Refining an antibody Fv against a clam FAM136A-like protein

The target was a FAM136A-like protein from Veneridae, the venus clams, and the sequence may represent one domain of it.

Target sequence: MEEISDRVQKATTKIFTELDRDLIRQMQGDMHRCSAKCCDVKTSGLDDVQRCVENCSIPLTQAQNFMQQEVENFQDRLNRCAKDCQDKLRDNLPSTPAESQMVQFRKELESCVSSCADDHIRKLPDLAKRLKSNISSMK

The site was helical and drew on two stretches of the target, V8 to Q28 and L60 to D76. It combined a hydrophobic patch (F16, M67, V71, F74), a row of neutral amides (Q64, N65, Q68, Q69) and two acids (E72, D76).

Starting Fv: VH: EVQLVESGGGLVKPGGSLRLSCAASGYLFLFFRIHWVRQAPGKGLEWIGYIYPFNATPHYNEKFKTRFTISVDKAKNSAYLQMNSLRAEDTAVYYCTRLRLSHKRFDYWGQGTLVTVSS VL: DIQMTQSPSSLSASVGDRVTITCRASEDIYKALAWYQQKPGKVPKLLIYDASTLHTGVPSRFSGTGSGTDYTLTISSLQPEDVATYFCQQAYSLPFTFGQGTKLEIK

Predicted complex (target, then binder):
Amino acid sequence: MEEISDRVQKATTKIFTELDRDLIRQMQGDMHRCSAKCCDVKTSGLDDVQRCVENCSIPLTQAQNFMQQEVENFQDRLNRCAKDCQDKLRDNLPSTPAESQMVQFRKELESCVSSCADDHIRKLPDLAKRLKSNISSMK
Amino acid sequence: EVQLVESGGGLVKPGGSLRLSCAASGYLFLFFRIHWVRQAPGKGLEWIGYIYPFNATPHYNEKFKTRFTISVDKAKNSAYLQMNSLRAEDTAVYYCTRLRLSHKRFDYWGQGTLVTVSS
Amino acid sequence: DIQMTQSPSSLSASVGDRVTITCRASEDIYKALAWYQQKPGKVPKLLIYDASTLHTGVPSRFSGTGSGTDYTLTISSLQPEDVATYFCQQAYSLPFTFGQGTKLEIK
Repeated sequence: MEEISDRVQKATTKIFTELDRDLIRQMQGDMHRCSAKCCDVKTSGLDDVQRCVENCSIPLTQAQNFMQQEVENFQDRLNRCAKDCQDKLRDNLPSTPAESQMVQFRKELESCVSSCADDHIRKLPDLAKRLKSNISSMK
Repeated sequence: EVQLVESGGGLVKPGGSLRLSCAASGYLFLFFRIHWVRQAPGKGLEWIGYIYPFNATPHYNEKFKTRFTISVDKAKNSAYLQMNSLRAEDTAVYYCTRLRLSHKRFDYWGQGTLVTVSS
Repeated sequence: DIQMTQSPSSLSASVGDRVTITCRASEDIYKALAWYQQKPGKVPKLLIYDASTLHTGVPSRFSGTGSGTDYTLTISSLQPEDVATYFCQQAYSLPFTFGQGTKLEIK
């Protein structure tokens, strides 16, 4: 199970690292440049400068929120797939399974969950495309 | 299985410092905000702040931001709360918790670590 | 900061009773309200979010309602395992703030 989790984590990290390089890092730079301009206005009150700086963070915050929501959805779908594996295989066990039956159950469960992971990893390029499209509109 | 485990609590004198750790496992750590919340003995819950591990960006309750620092070690799937200039009123159980952003809720909590600030 | 005020601060009831706890926000929180249960010596557990949505695995005897500034948690038929302190939390704006808690005991 840890190998399966590691594969999923590596695949998702790769997608989001590319998204950071291609888009999010620019948005972060834009936020800081915007904030610097807020501080250049010498006639503004202290509260006005703080509100200006806060407003500069809105596009990046929206992007980060969208990213987390998409990861939540991805993880929920993967978890449902793994749970379905468990339920189907458990339905085939007797009420007092022998040790050999438990060994086979764990082996089949790992295979089924590995297939869940591979199927969902295969969909990550589509997720990345959707993330880039939606986040680009937040600039 | 999602797990959050706090450590680093203990007895500390007023004016002292302490660093709490929150080790996370069983989920995509990088992409979920980690929050710190405390509970003084016999009292309610008080929100301290959070960090977004992806870009290590913290956000603080203004009450704490001069004395407390939140950080993350991505390689260890861990978040930290550095507490400085501790006072008796900082005595509490400190929790780390994960925020689900869809419908904004704290769905998993650590077991907590006790910090006692006393002479 | 949005202040959250719970009432009552403590409550005793018998098994099978209907129990009602209220939570009032200092301004409109647009149903962004969660309820937590904390049993003695244990960590908080999420019961309800979005004012009325039951978290997975929470017994159906728990329900929530409310809008604007006024929110209510109801336990339709109190069970012995429901002895706990209950907290509301607004999730509308930072800093997130909690009610002071309601301690529920069995008579």

Residues are numbered sequentially along each chain, not by an antibody scheme. The starting contacts came from the three heavy-chain CDR loops, with no light-chain contribution, and all substitutions below are heavy-chain ones. Every structure and outcome here was computed, and none was confirmed by experiment. Each variant was built on the current lead, the best design up to that point.

The first variant changed L to V at position 101 in CDR-H3. The leucine had packed against target N65, Q68 and Q69, with a backbone hydrogen bond to E72. Predicted affinity probably stayed level with the starting design, which remained the lead. Valine kept all but the Q69 contact, which heavy-chain S102 picked up, so a shorter branched side chain seemed sufficient.

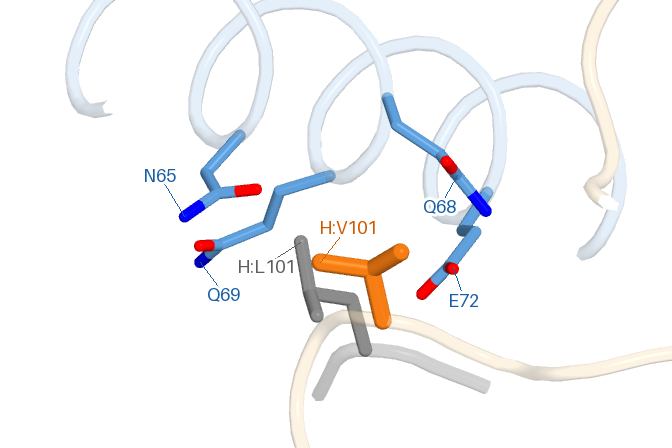
L to V at heavy-chain position 101 beside target N65, Q68, Q69 and E72, with the old side chain gray, the new one orange and target residues blue. Each close-up shows one of several predicted models, with close polar atoms joined by dashes; the discussion ignores those that don't recur across predictions.

Next came L to Y at position 28, F to V at 31 and F to R at 32, all in CDR-H1. The leucine had lain against target Q9, T12, V71 and Q75, while the phenylalanines shared V71 and reached F16 and E72, respectively. With these included, the binder was predicted to underperform the current lead by far. No reliable pose emerged, perhaps because three residues covering target V71 changed at once.

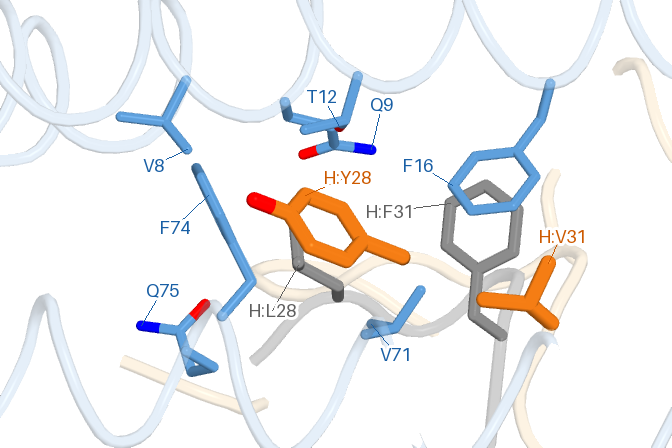
L to Y at position 28 and F to V at 31, near target T12, F16, V71 and Q75.

Another variant combined L to S at position 28, L to D at 99 and S to N at 102. Besides the packing at 28, the old residues had supplied a backbone hydrogen bond to target Q68 from 99 and hydrogen bonds to E72 from 102. The prediction against the current lead: much weaker. The complex could not be placed with confidence. Serine offers little nonpolar surface, and aspartate may have been unwelcome near target E72.

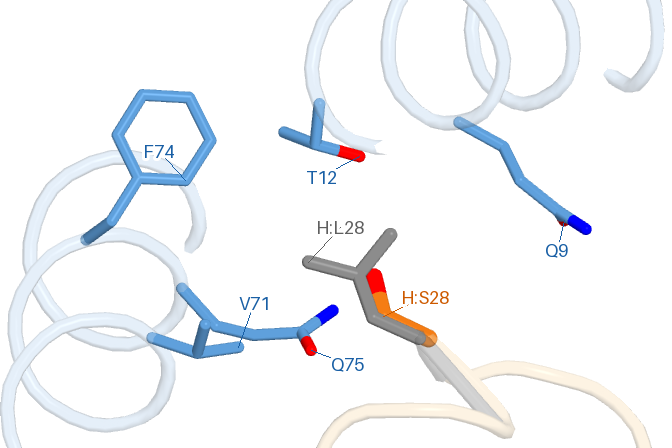
L to S at position 28, overlaid on the earlier pose, with target Q9, T12, V71 and Q75.

F to Y at position 31 was then joined by Y to F at 52 and N to Q at 55, both in CDR-H2. The old residues had packed on target F16 and V71, packed on Q64, and grazed Q28 and Q64, respectively. Predicted affinity probably rose, and this variant became the current lead. Both rings kept their packing, heavy-chain Y31 added a hydrogen bond to the target T12 backbone, and heavy-chain Q55 made one to Q64. The longer amide plausibly reached its partner more easily, though no single substitution could be credited.

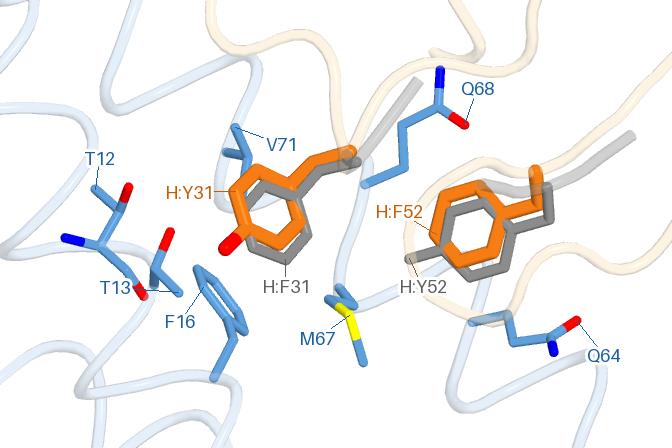
F to Y at position 31 and Y to F at 52, with target T12, F16, Q64 and V71.

The following variant carried L to A at position 28, F to W at 32 and R to K at 100. The leucine now touched target T12, V71, F74 and Q75, the phenylalanine rested on E72, and the arginine formed salt bridges with E72 and D76. With this set, the binder was expected to fall far behind the current lead. Its pose was unresolved. Although lysine preserved the charge, lost packing at 28 or added bulk at 32 could have disturbed the fit.

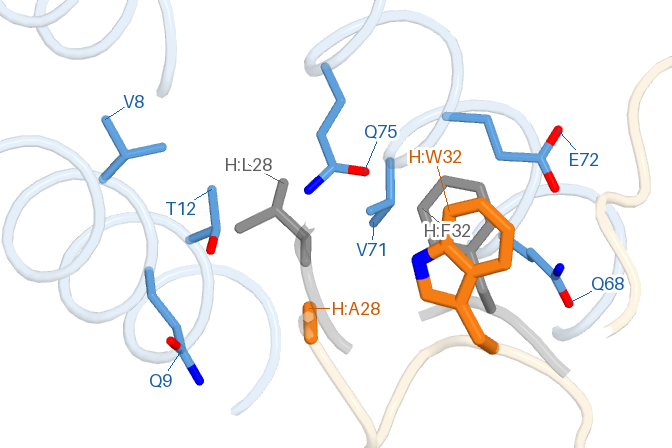
L to A at position 28 and F to W at 32, near target T12, V71, E72 and Q75.

L to K at position 28, Y to N at 31 and L to Q at 99 came next. The first two residues had covered the target's hydrophobic patch, and the third had bonded to Q68 through its backbone. Modelled binding versus the current lead: far weaker. There was no dependable pose, and charged or polar groups probably made poor partners for target F16, V71 and F74.

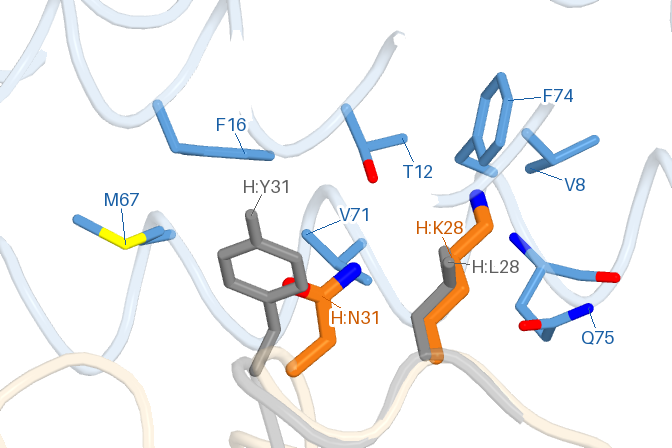
L to K at position 28 and Y to N at 31, superimposed on the earlier pose, with target F16, V71 and F74.

A further variant made F to Y at position 54, Q to N at 55 and L to I at 101. The phenylalanine had packed on target F16, D20 and M67, the glutamine had bonded to Q64, and the leucine had lain on N65 and Q68. Predicted affinity probably matched the current lead, which was retained. Tyrosine kept only M67 and asparagine lost the hydrogen bond, while isoleucine added Q69. Either these shifts offset one another or each mattered little.

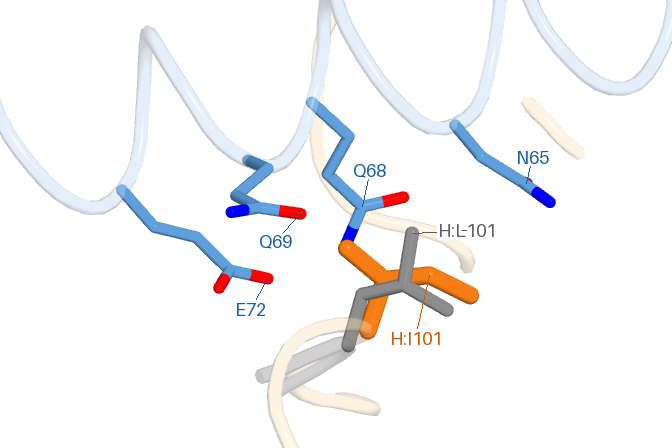
L to I at position 101, with target N65, Q68, Q69 and E72.

Then came L to R at position 28, F to H at 32 and L to N at 99, replacing residues that had met target V71, F74 and Q75, target E72, and target Q68, respectively. Carrying these, the binder was predicted to trail the current lead badly. No trustworthy arrangement was found. Once more, nonpolar side chains had given way to polar ones, a possible common cause.

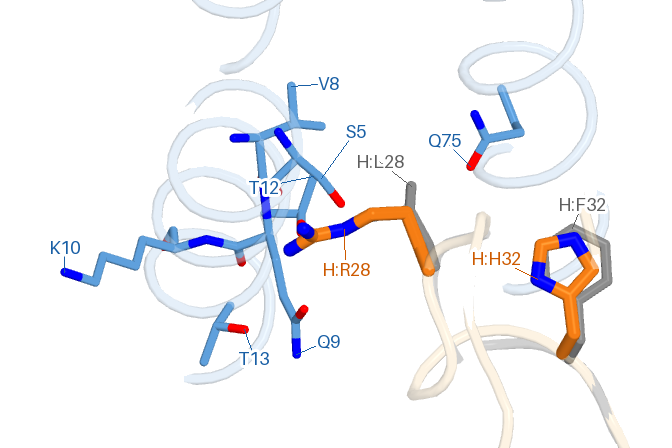
L to R at position 28 and F to H at 32, placed on the earlier pose, near target V8, Q9, T12 and Q75.

R to Q at position 33 in CDR-H1 was tested alone. The arginine had hydrogen-bonded to target N65 and Q68, with a further backbone bond to Q68. Glutamine versus the current lead: predicted to be far stronger, making it the new lead. It kept the N65 bond and the backbone bond, while heavy-chain F32 gained packing on Q68 and heavy-chain T57 bonded to Q64. A compact neutral amide likely suited this uncharged row better than a bulky cation, which is costly to strip of water. The gain came despite lost contacts with target T12 and the approach of heavy-chain E62 to the like-charged target E54.

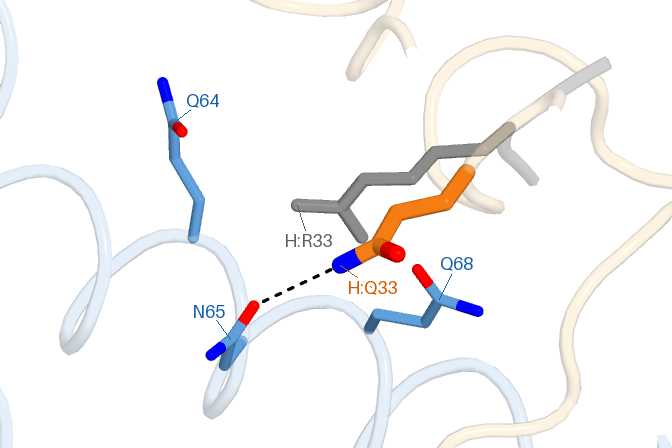
R to Q at position 33, with target Q64, N65 and Q68.

The next set was Y to F at position 31, F to S at 52 and L to G at 101. These residues had packed on target F16 and V71, on Q64, and on N65, Q68 and Q69, respectively. Predicted affinity probably sank far below the current lead. The pose shifted: heavy-chain F31 still packed, but serine made no stable contact, glycine kept only its backbone bond to target E72, and heavy-chain Q33 lost N65. Removing two sizeable side chains probably left the amide row poorly supported.

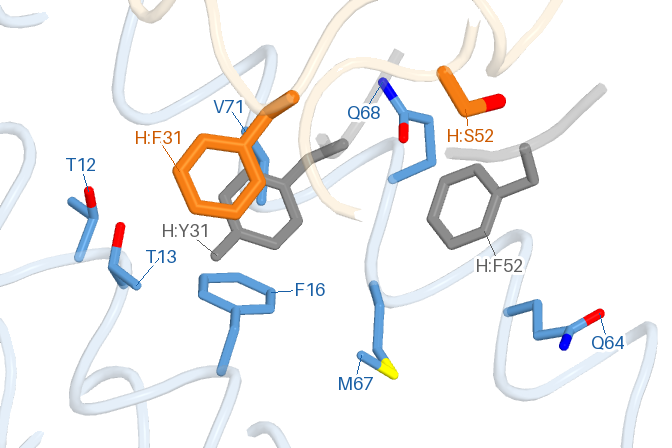
Y to F at position 31 and F to S at 52, with target F16, Q64, M67 and V71.

L to E at position 28 was combined with F to I at 52 and F to P at 54. The leucine had touched target V71, F74 and Q75, and the two rings had covered Q64, F16, D20 and M67. With these in place, the binder was expected to bind far more weakly than the current lead. Its position was uncertain. An acid beside the hydrophobic patch or a proline distorting CDR-H2 could each have contributed.

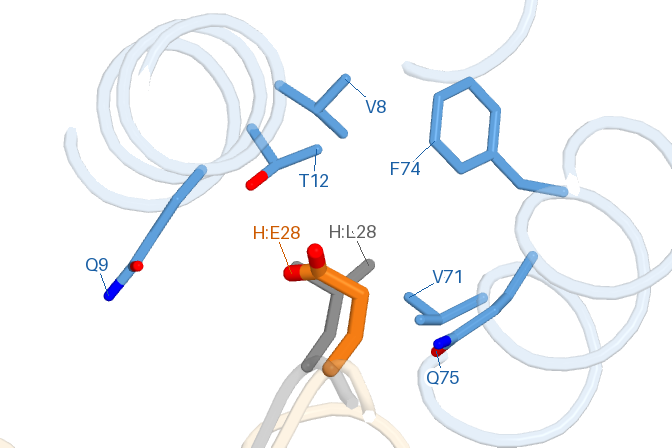
L to E at position 28, laid over the earlier pose, with target V71, F74 and Q75.

Another variant introduced L to T at position 30, L to F at 99 and L to V at 101. The first leucine had made no lasting contact, the second a backbone bond to target Q68, and the third its usual contacts with N65, Q68, Q69 and E72. Computed binding relative to the current lead: stronger, so all three were carried forward. The new residues made the same contacts, and packing on target Q68 passed from heavy-chain F32 to Q33. These contacts did not explain the gain. Valine alone had been neutral in the starting design, which hinted at position 30 or 99.

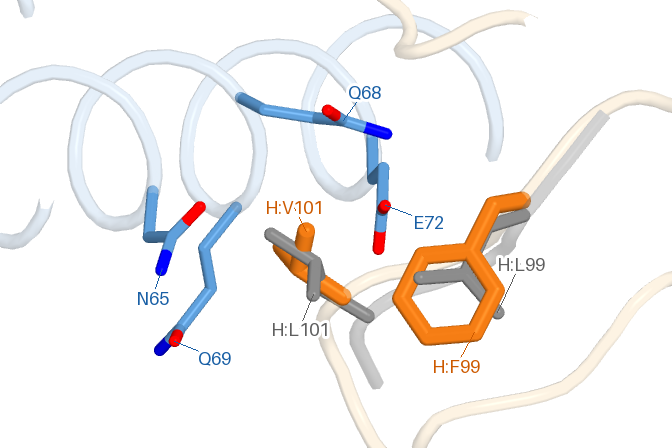
L to V at position 101 and L to F at 99, with target N65, Q68, Q69 and E72.

F to Y at position 99, R to A at 100 and V to L at 101 followed. The arginine had paired with target E72 and D76, between neighbours bonding through their backbones to Q68 and E72. Predicted affinity probably dropped below the current lead. Both neighbours kept their contacts, but alanine only brushed the target, making the missing salt bridges the likeliest cause.

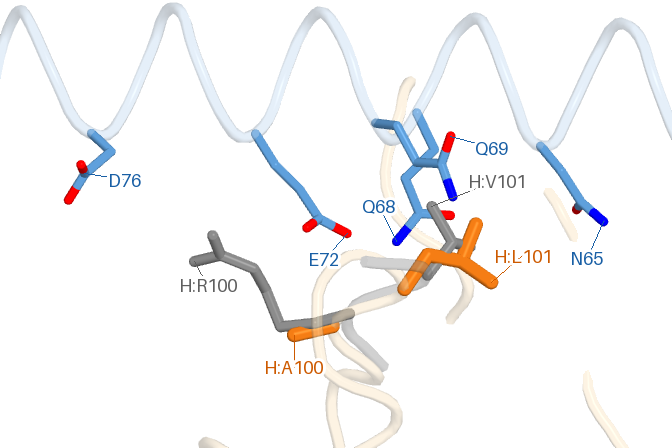
V to L at position 101 and R to A at 100, with target Q68, Q69, E72 and D76.

F to L at position 54 was tested singly, replacing the ring that lay on target F16, D20 and M67. With leucine there, the binder was predicted to track the current lead closely, and the lead was unchanged. Leucine held only F16, while heavy-chain Y31 gained packing and a hydrogen bond with target T12. An aromatic ring therefore seemed dispensable at 54.

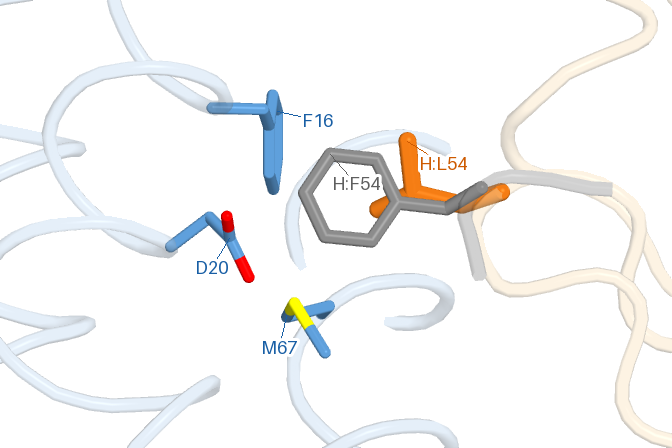
F to L at position 54, with target F16, D20 and M67.

Next were Y to P at position 31, F to Y at 32 and R to Y at 100. The old residues had touched target F16 and V71, E72, and both E72 and D76, respectively. The prediction versus the current lead: weaker. Proline kept the packing and heavy-chain Y32 added target Q68 and V71, but heavy-chain L28 lost V71, F74 and its backbone bond to Q75. Heavy-chain Y100 still packed on E72 but offered only a neutral hydrogen bond to D76. Lost charge pairing and a displaced CDR-H1 were both plausible causes.

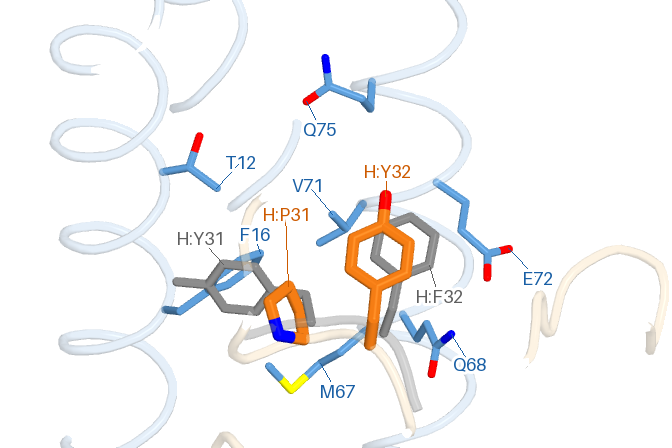
Y to P at position 31 and F to Y at 32, with target F16, Q68, V71 and E72.

Y to H at position 27 came with F to R at 54 and R to L at 100. The tyrosine had merely skimmed target Q75, the phenylalanine had covered F16, D20 and M67, and the arginine had engaged both acids. Predicted affinity probably fell far below the current lead. No credible pose was obtained, perhaps because a charge now faced nonpolar target residues while a nonpolar group faced the acids.

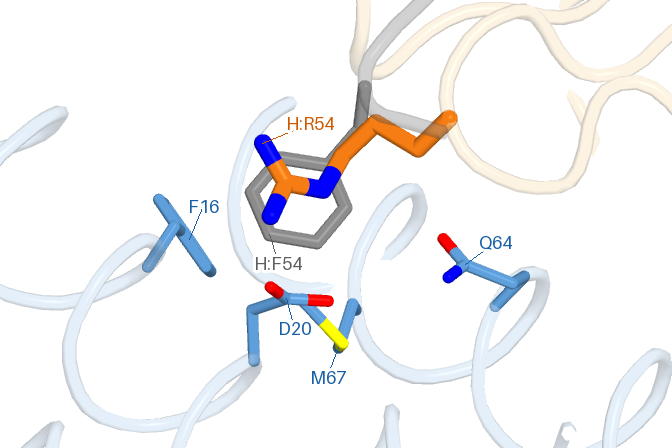
F to R at position 54, with target F16, D20, Q64 and M67.

Y to F at position 31, F to Y at 52 and V to A at 101 were also tried together. The old residues had packed on target F16 and V71, on Q64 and M67, and on N65, Q68 and Q69, respectively. With this combination, the binder was expected to underperform the current lead. Heavy-chain F31 added target T12, but tyrosine lost M67 and alanine lost N65 and Q69. Thinner packing may have been responsible, although the two aromatic swaps also reversed part of an earlier gain.

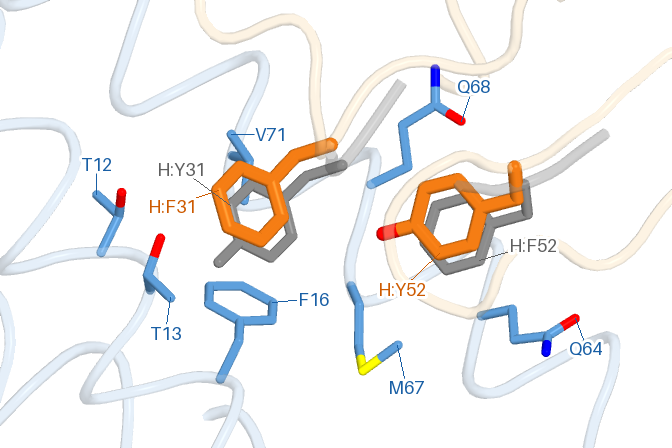
Y to F at position 31 and F to Y at 52, with target T12, F16, Q64 and M67.

The best design overall was the lead carrying heavy-chain T30, Y31, Q33, F52, Q55, F99 and V101. It had a confidently modelled interface and was predicted to bind far better than the start.

Final Fv: VH: EVQLVESGGGLVKPGGSLRLSCAASGYLFTYFQIHWVRQAPGKGLEWIGYIFPFQATPHYNEKFKTRFTISVDKAKNSAYLQMNSLRAEDTAVYYCTRFRVSHKRFDYWGQGTLVTVSS VL: DIQMTQSPSSLSASVGDRVTITCRASEDIYKALAWYQQKPGKVPKLLIYDASTLHTGVPSRFSGTGSGTDYTLTISSLQPEDVATYFCQQAYSLPFTFGQGTKLEIK

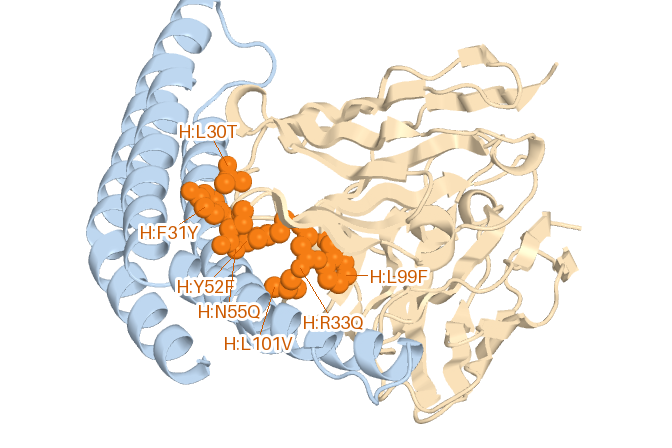
The final complex, with the target pale blue, the binder pale orange and side chains that differ from the start as orange spheres.

For this target, the predictions favored three kinds of heavy-chain side chain. The hydrophobic patch of target F16, M67, V71 and F74 suited leucine at 28, an aromatic ring at 31 and phenylalanine or leucine at 54. The amide row from target Q64 to Q69 suited neutral partners: glutamine at 33, the clearest single gain, along with phenylalanine at 52, glutamine at 55 and a branched aliphatic residue at 101. Target E72 and D76 suited arginine at 100, supported by hydrogen bonds to E72 from positions 101 and 102.

The predictions argued against arginine at 33, charges on the hydrophobic patch, very small residues at 52 or 101, and giving up heavy-chain L28 or R100. Every variant replacing either of those two fared worse, but always alongside other substitutions, so their importance remained an inference.